# Side-chain preferences of a minibinder against a DUF4440 protein

The surface that the binder covered on its target, a bacterial DUF4440 domain-containing protein, combined strands, adjoining loops and a helix bearing a glutamate. It presented nonpolar side chains alongside polar groups and exposed backbone. The binder was a helical miniprotein of 87 residues. Nothing was measured: the structures were computed, and every verdict on binding was a prediction drawn from the modelled interface.

Target sequence: MTIPTVDAFSPANEANLLRETEHARLRALINADIVRAQQLHAPDFQLITPIGATLSKEEYLGAIASGQINYLIWEPADIAVRLYDGVAVLRYRAQLEVVFGGHKVALNDYWHTDTYERHDGRWMVVWSQATAIN

Starting binder: SNKEDDFQELKIKVRELLALAGDKLSEEDKEHMRRVIAAESYSGENYSDLLAIRKASAKLAEDNAGNKAIKDLADDVVGLVFAIEFQ

Here is the predicted structure of the unmutated complex.
């Protein structure tokens, strides 16, 4: 006899939670929803840009809040997830279009890799980086 | 626009920023700007100068928020550096 249970942890469910979390993160960045973005980025978060510059959480979300970074399109394809104990690595291709203080980077395709850590039952991104597909 | 086109525009804007607000910049920050202006084209050797220019220009915009000419030009420089960094 099989007793139905609700798994407290299931790798498949956790991977889907990470995909949903990444989509929520991108929506928050597109919409400049700073309250939500603050919850989704770890305090020691770093963005690594295609040329190898880094932005801290404060620098990145400050630029989003002021409109200095304005994402117009960020459309992920299928998000691959590698799940480990308390850590996950997400990789996906995305169409992305962004304006920086009036300077547009035209719609292009990028590989994105994001590293998440779990803190008290919540996934927070710690590293995010993109590589342009030319 | 592409990275090289944005870099050439950056050189123009940085030259303008030096003329407008050079007296508000450290000698170190001005030297980063001069190196970018002198470069013929973008290269990986420009990375540290770009980072320094973005940080200096962001601070200049913040410190001079009441001076629209300085703030707008400094914000424009910051945006151009971001555009290069994200390509």
């Amino acid at each position: 006899m099989t007793i139905p249970t609700v798994d407290a942890f299931s790798p498949a469910n956790e991977a889907n939670l990470l995909r949903e979390t990444e989509h929520a993160r991108l929506r928050a960045l597109i919409n400049a929803d700073i309250v939500r973005a603050q919850q989704l980025h770890a305090p020691d978060f770093q963005l690594i840009t295609p040329i190898g510059a880094t932005l801290s959480k404060e620098e990145y979300l400050g630029a989003i809040a002021s409109g200095q970074i304005n994402y117009l399109i960020w459309e992920p394809a299928d998000i691959a997830v590698r799940l480990y104990d308390g850590v996950a690595v997400l990789r996906y291709r995305a169409q992305l279009e962004v304006v920086f203080g009036g300077h547009k980077v035209a719609l292009n395709d990028y590989w994105h890799t994001d590293t998440y850590e779990r803190h008290d039952g919540r996934w927070m991104v710690v590293w995010s980086q993109a590589t342009a597909i030319n | 626009s592409n990275k090289e086109d944005d870099f050439q525009e950056l050189k123009i804007k940085v030259r303008e920023l030096l003329a407008l607000a050079g007296d508000k910049l450290s000698e170190e920050d001005k030297e980063h700007m001069r190196r970018v202006i002198a470069a013929e084209s973008y290269s990986g050797e420009n990375y540290s100068d770009l980072l320094a220019i973005r940080k200096a220009s962001a601070k200049l915009a913040e410190d001079n928020a009441g001076n629209k000419a300085i703030k707008d030009l400094a914000d424009d420089v910051v945006g151009l550096v971001f555009a290069i960094e994200f390509q």

At the outset, the binder's fourth helix supplied most of the interface, from Asp75 to Phe86, while its third helix contributed Tyr47 and Lys55. Each round applied one or two swaps to the binder and was compared with the baseline, the best design up to that point.

## The fourth helix and its neighbours

In round 1, Phe82His ranked far worse. The phenylalanine had rested against target Leu55, Ala63, Gln68, Ile69 and Phe100, whereas histidine reached only Leu55 and Phe100. Its polar ring probably suited this largely nonpolar patch poorly, since burying nitrogen atoms without hydrogen-bond partners is costly.

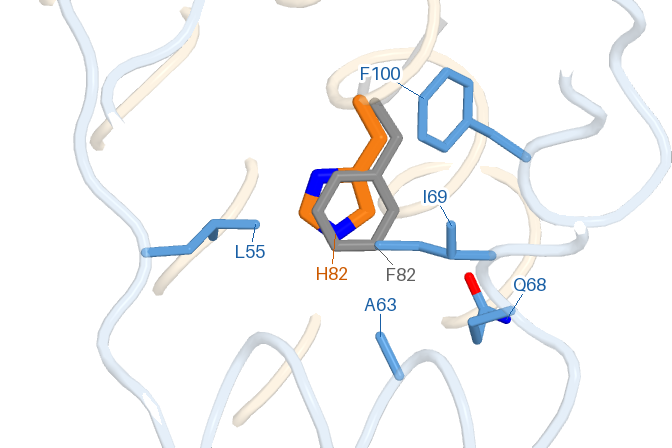
Phe82His, with the old side chain in gray, the new in orange, and target Leu55, Ala63, Gln68, Ile69 and Phe100 in blue. Dashes in these pictures mark polar contacts in a single prediction; the text counts only contacts that most of the models share.

Round 2 paired Glu9Val with Arg54Met, and predicted binding was essentially unchanged. Both original residues had been peripheral, Glu9 grazing target His103 and Arg54 skimming target Ala53, Thr54 and Leu55. Valine made no lasting contact and methionine only brushed Ala53, so little seemed to be at stake. The baseline stood.

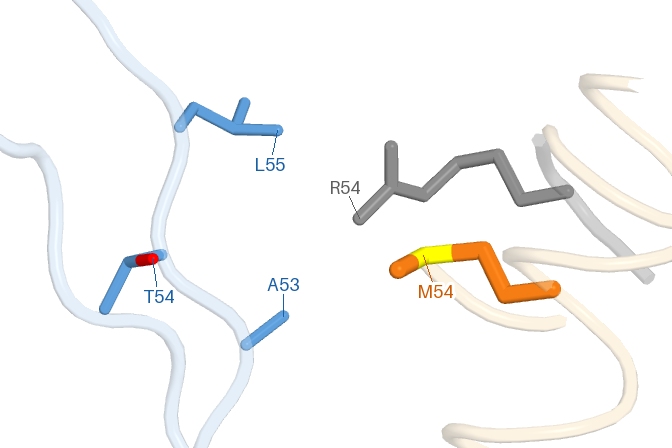
Arg54Met beside target Ala53, Thr54 and Leu55.

Gly79His and Phe86Trp, in round 3, ranked level with the baseline and were not kept. Histidine lay against target Gln68, Phe100 and Gly101. Tryptophan retained the phenylalanine's contacts with target Leu47, Thr49 and Phe100, adding Leu55, Val98 and a backbone hydrogen bond to Tyr110. Binder Asp75 and Val78, however, lost their hold on target Gln68, which may have offset these gains.

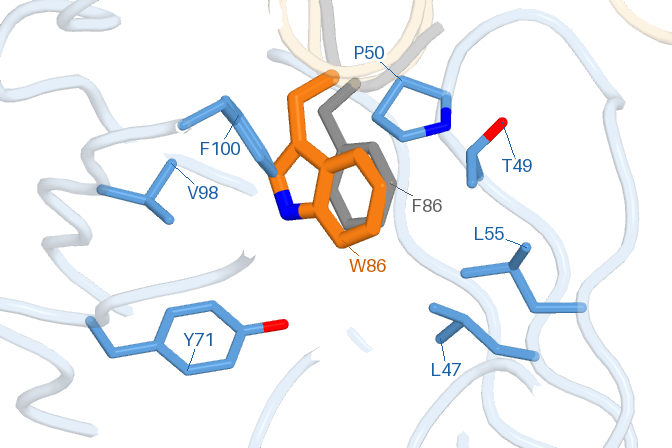
Phe86Trp among target residues including Leu47, Thr49, Leu55, Val98 and Phe100.

Round 4 tested Glu85Met, which left predicted affinity about the same and was set aside. Like glutamate, methionine touched target Thr49 and Ile51 and hydrogen-bonded to both through its backbone, although it exchanged target Ala53 for Leu55. The negative charge therefore appeared dispensable here.

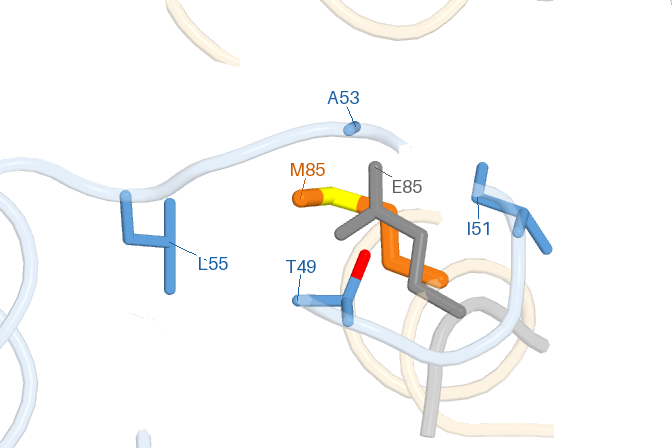
Glu85Met with target Thr49, Ile51, Ala53 and Leu55.

## Target Glu59 and the adjoining strands

With Lys55Arg in round 5, predicted binding improved. Lysine had formed a salt bridge with target Glu59; arginine preserved it and also lay against that residue, plausibly because its broad guanidinium group offered more surface. Binder Arg54 gained its own bridge to Glu59, while binder Tyr47 loosened from target Gly52 and Ala53. This variant became the baseline.

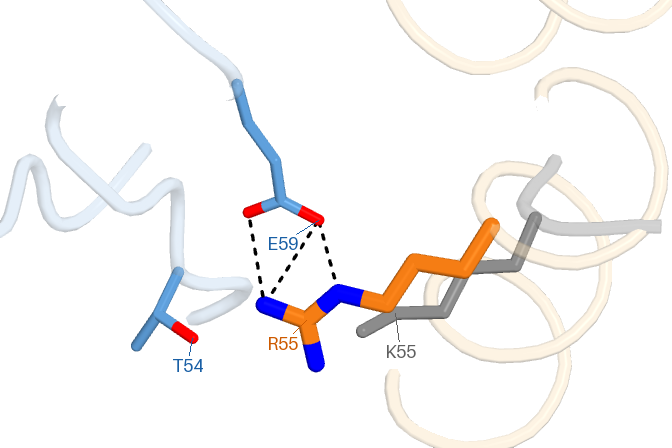
Lys55Arg near target Thr54 and Glu59.

Round 6 combined Arg55Lys with Glu85Tyr and ranked worse. Lysine scarcely reached target Glu59. Tyrosine kept the glutamate's packing against target Thr49, Ile51 and Ala53 but lost the backbone hydrogen bond to Thr49. Given round 5, the return to lysine probably contributed, and the tyrosine's share remained unknown.

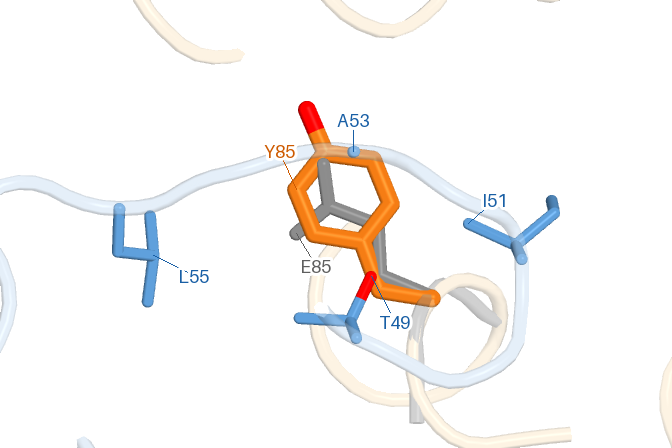
Glu85Tyr with target Thr49, Ile51, Ala53 and Leu55.

## The surface around target Phe100

Predicted affinity fell sharply with Phe86Met in round 7. Phenylalanine had sat against target Leu47, Thr49 and Phe100, its backbone hydrogen-bonded to Tyr110. Methionine instead touched Leu96, Phe100, Val105 and Tyr110 without that bond, and binder Glu85 lost its backbone bond to Thr49. A flexible chain apparently could not seat the end of the helix as the flat ring had.

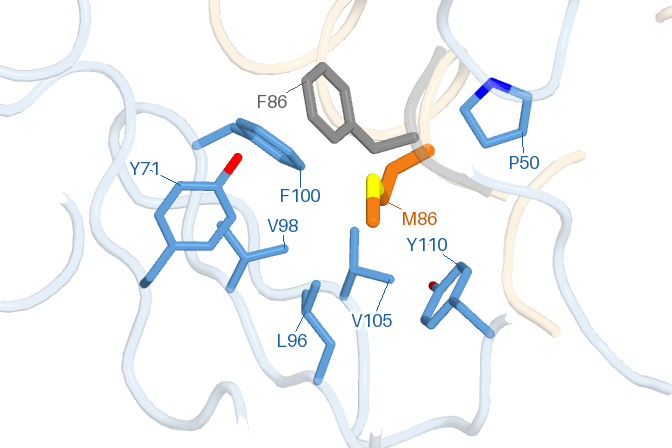
Phe86Met among target residues including Leu96, Phe100, Val105 and Tyr110.

Round 8 introduced Asn2Gln and Phe82Leu, which together ranked better and were carried forward. Asparagine had made no stable contact, whereas the longer glutamine hydrogen-bonded to the backbone of target Lys104. Leucine retained only target Leu55 and Phe100, just as histidine had, suggesting that polarity, more than lost contact, explained round 1. Neither swap could be credited alone.

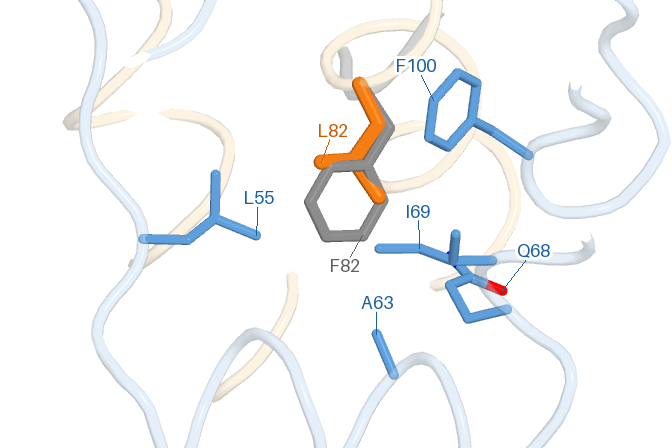
Phe82Leu beside target Leu55, Ala63, Gln68, Ile69 and Phe100.

Tyr47Ile and Ala83Met followed in round 9, and predicted binding was reduced. Both firmed up marginal contacts, isoleucine with target Ile51 and Ala53, and methionine with target Phe100 and His103. Yet binder Gln2 and Phe86 lost their hydrogen bonds, and binder Leu82 left target Leu55. Added bulk at position 83 may have displaced the helix, although the pairing left this uncertain.

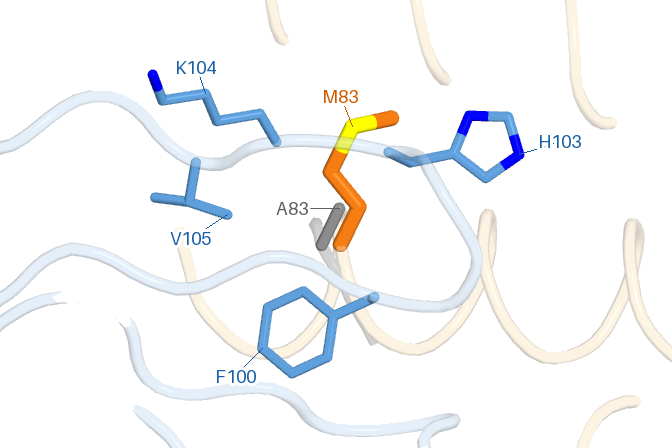
Ala83Met facing target Phe100, His103, Lys104 and Val105.

In round 10, Val78Ser with Leu82Ile ranked far below the baseline. Serine replaced valine's packing against target Gln68 with a hydrogen bond, and isoleucine held target Phe100 but not Leu55. Either the loss of nonpolar surface at 78 or isoleucine's branching close to the backbone could have been responsible.

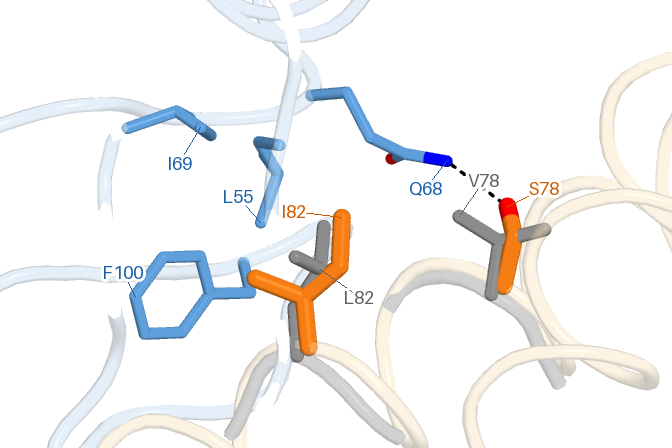
Leu82Ile and Val78Ser with target Leu55, Gln68, Ile69 and Phe100.

## The target loops bearing His103 and Ile51

Asp76Tyr, the swap of round 11, was expected to hurt binding. Aspartate had hydrogen-bonded to target His103 through its side chain; tyrosine leaned on the histidine and bonded through its backbone instead. Farther along, binder Phe86 shifted from target Leu47 to Pro50. A compact carboxylate seemed a better partner for the histidine than a large ring.

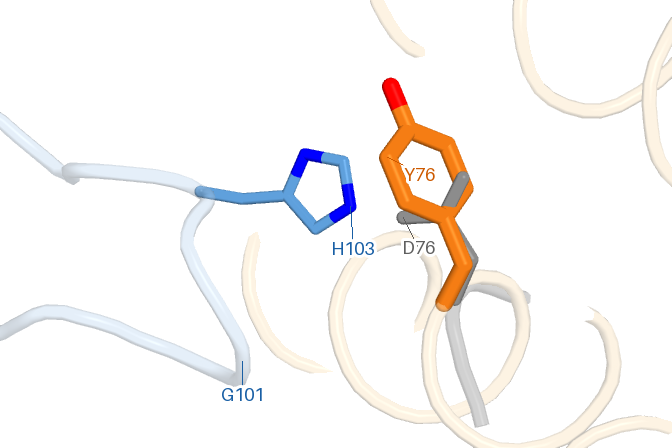
Asp76Tyr next to target Gly101 and His103.

Round 12 shortened a side chain with Glu85Ala, and predicted affinity fell. The backbone hydrogen bonds to target Thr49 and Ile51 survived, but contact with target Ala53 disappeared, as did the bond from binder Arg54 to target Thr54. Since methionine had been tolerated, the position appeared to need length more than charge.

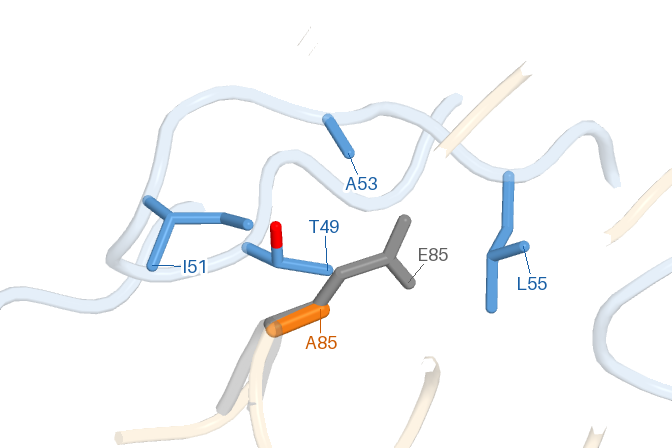
Glu85Ala with target Thr49, Ile51, Ala53 and Leu55.

Leu50His ranked worse in round 13. Leucine had only brushed target Ile51, and histidine made no persistent contact. Binder Glu85 lost its backbone bond to target Thr49, hinting at an indirect effect, but the local contacts did not explain the result.

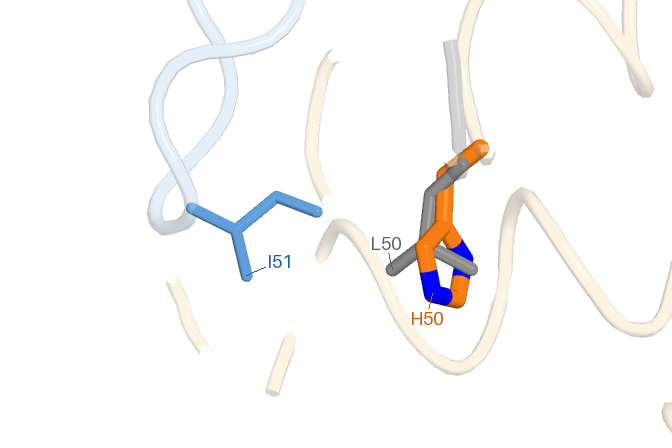
Leu50His near target Ile51.

Round 14 joined Lys3Met to Asp76Thr and reduced predicted binding. Position 3 grazed target Ile51 both before and after. Threonine, however, gave up the hydrogen bond to target His103, and binder Leu82 slipped off target Leu55. This agreed with a preference for aspartate at 76, without isolating it.

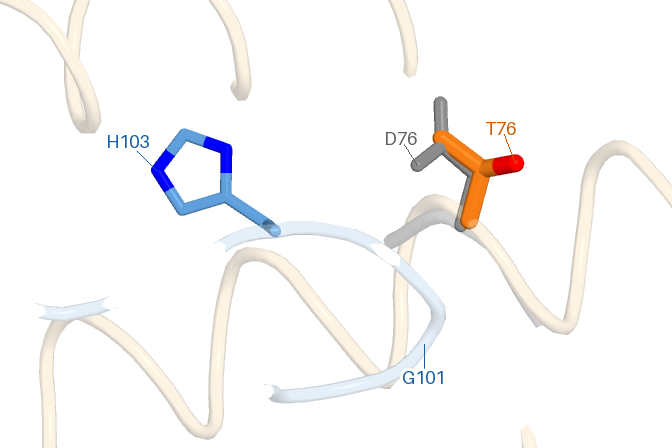
Asp76Thr next to target Gly101 and His103.

When Glu85Ile and Phe86Tyr were combined in round 15, predicted affinity fell steeply. Isoleucine lost the backbone hydrogen bonds to target Thr49 and Ile51, along with the Ala53 contact, while tyrosine traded target Leu47 for Pro50. Branching at 85 may have disturbed the backbone pairing, or the new hydroxyl may have fitted poorly among nonpolar neighbours.

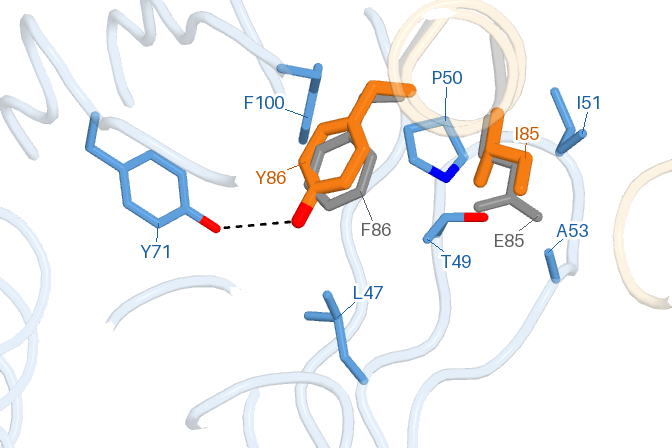
Phe86Tyr and Glu85Ile among target residues including Leu47, Thr49, Pro50, Ile51 and Ala53.

## Across the binder's third and fourth helices

Leu51Ala and Arg54Lys made no appreciable difference to the ranking in round 16, and the baseline was retained. Alanine dropped a faint contact with target Thr54. Lysine merely skimmed target Leu55, where arginine had packed while bonding to the Thr54 backbone and bridging to Glu59. Binder Arg55 lost its salt bridge too. New hydrogen bonds, from binder Gln2 to target Ala106 and from binder Asp76 to target His103, may have compensated.

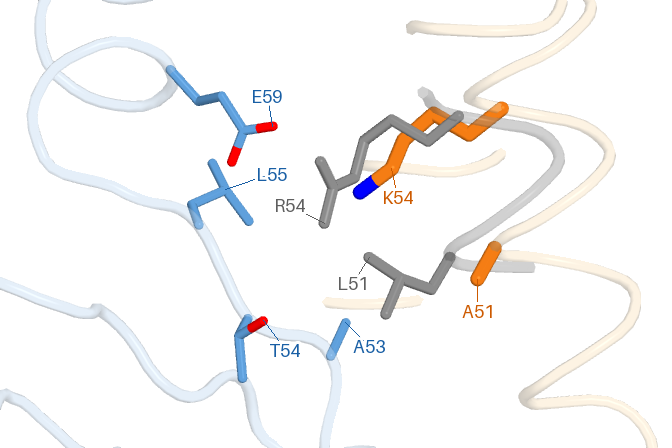
Arg54Lys and Leu51Ala beside target Ala53, Thr54, Leu55 and Glu59.

Round 17 tested Ala83Ile, and predicted binding was greatly reduced. Alanine had sat lightly by target Phe100, His103 and Val105. Isoleucine pressed against Phe100 and His103, but binder Gln2 and Asp76 lost their hydrogen bonds and binder Leu82 parted from target Leu55. The resemblance to round 9 suggested that a larger residue here acted as a wedge.

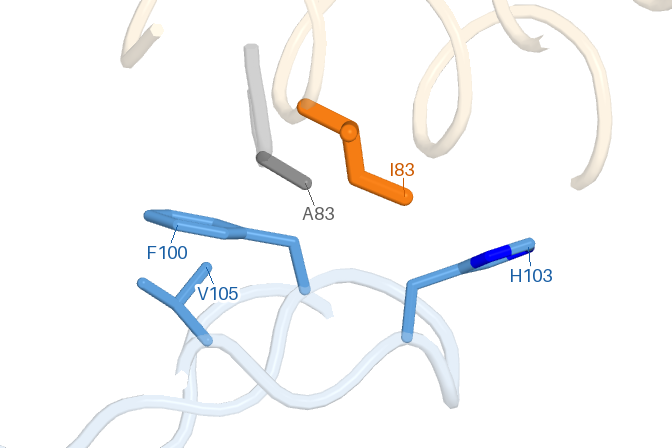
Ala83Ile facing target Phe100, His103 and Val105.

Predicted affinity rose with Tyr47Val in round 18, and the swap entered the baseline. Tyrosine had been only loosely associated with target Ile51, Gly52 and Ala53, whereas valine settled against Ile51 and Ala53, probably a closer match for these aliphatic side chains. Binder Glu85 now bonded to target Thr49 through its side chain instead of its backbone, and binder Phe86 moved from target Leu47 to Pro50. Isoleucine had made similar contacts in round 9, where Ala83Met may have masked a benefit.

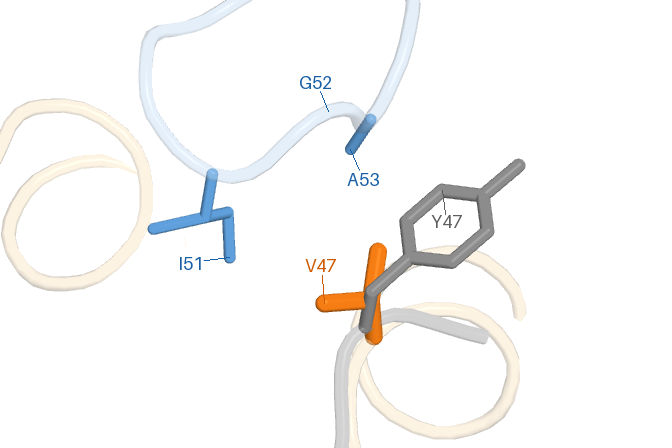
Tyr47Val beside target Ile51, Gly52 and Ala53.

In round 19, Lys3Phe with Glu85Met ranked worse. Methionine kept the glutamate's partners, though it bonded to target Thr49 through its backbone. Phenylalanine lay against target Ile51, which lysine had hardly reached, while binder Val47 lost that contact and binder Arg54 withdrew from target Thr54 and Leu55. Competition for Ile51 was plausible, but Glu85Met had been neutral only on an earlier baseline and could also have contributed.

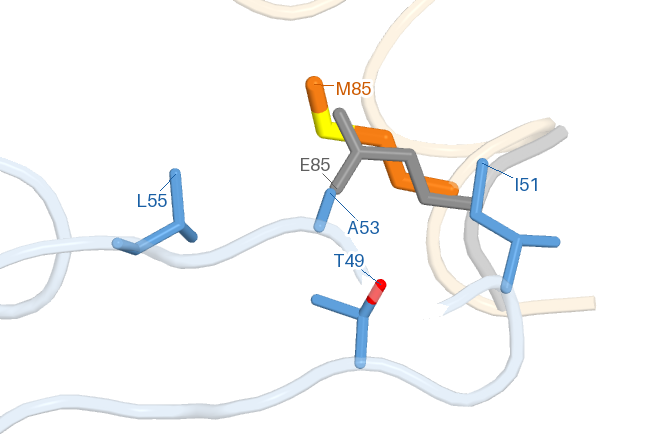
Glu85Met alongside target Thr49, Ile51, Ala53 and Leu55.

## The interface as a whole

The best design was that of round 18, which carried Asn2Gln, Tyr47Val, Lys55Arg and Phe82Leu. It ranked far better than the start, and its interface was modelled with confidence.

Final binder: SQKEDDFQELKIKVRELLALAGDKLSEEDKEHMRRVIAAESYSGENVSDLLAIRRASAKLAEDNAGNKAIKDLADDVVGLVLAIEFQ

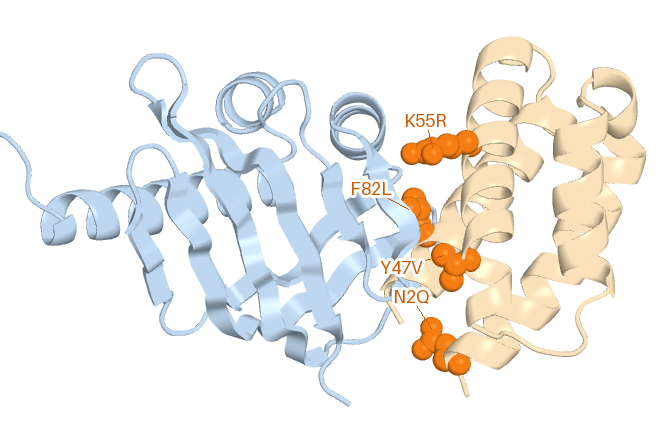
The final complex, with the target in pale blue, the binder in pale orange and side chains that differ from the start as orange spheres.

The predictions favored an interface carried by the binder's fourth helix. Position 82 suited a nonpolar residue reaching both target Leu55 and Phe100, as leucine did. Position 86 suited phenylalanine, with tryptophan tolerated in a paired swap. At 85, a long, unbranched side chain with its backbone bonded to target Ile51 was preferred, as was aspartate at 76, facing target His103. On the third helix, the predictions favored valine at 47 against target Ile51 and Ala53, and arginine at 55 against target Glu59, while arginine at 54 appeared replaceable. Glutamine at binder position 2 added a hydrogen bond whose separate value was untested.

The swaps expected to hurt were histidine at binder positions 50 or 82, methionine at 86, alanine at 85, tyrosine at 76 and bulk in place of alanine at 83. Isoleucine at 82 or 85 and tyrosine at 86 were also suspect, although each was tested only in a pair. Across the series, a larger side chain was not expected to help simply because it touched more of the target, particularly when neighbouring hydrogen bonds were lost in exchange.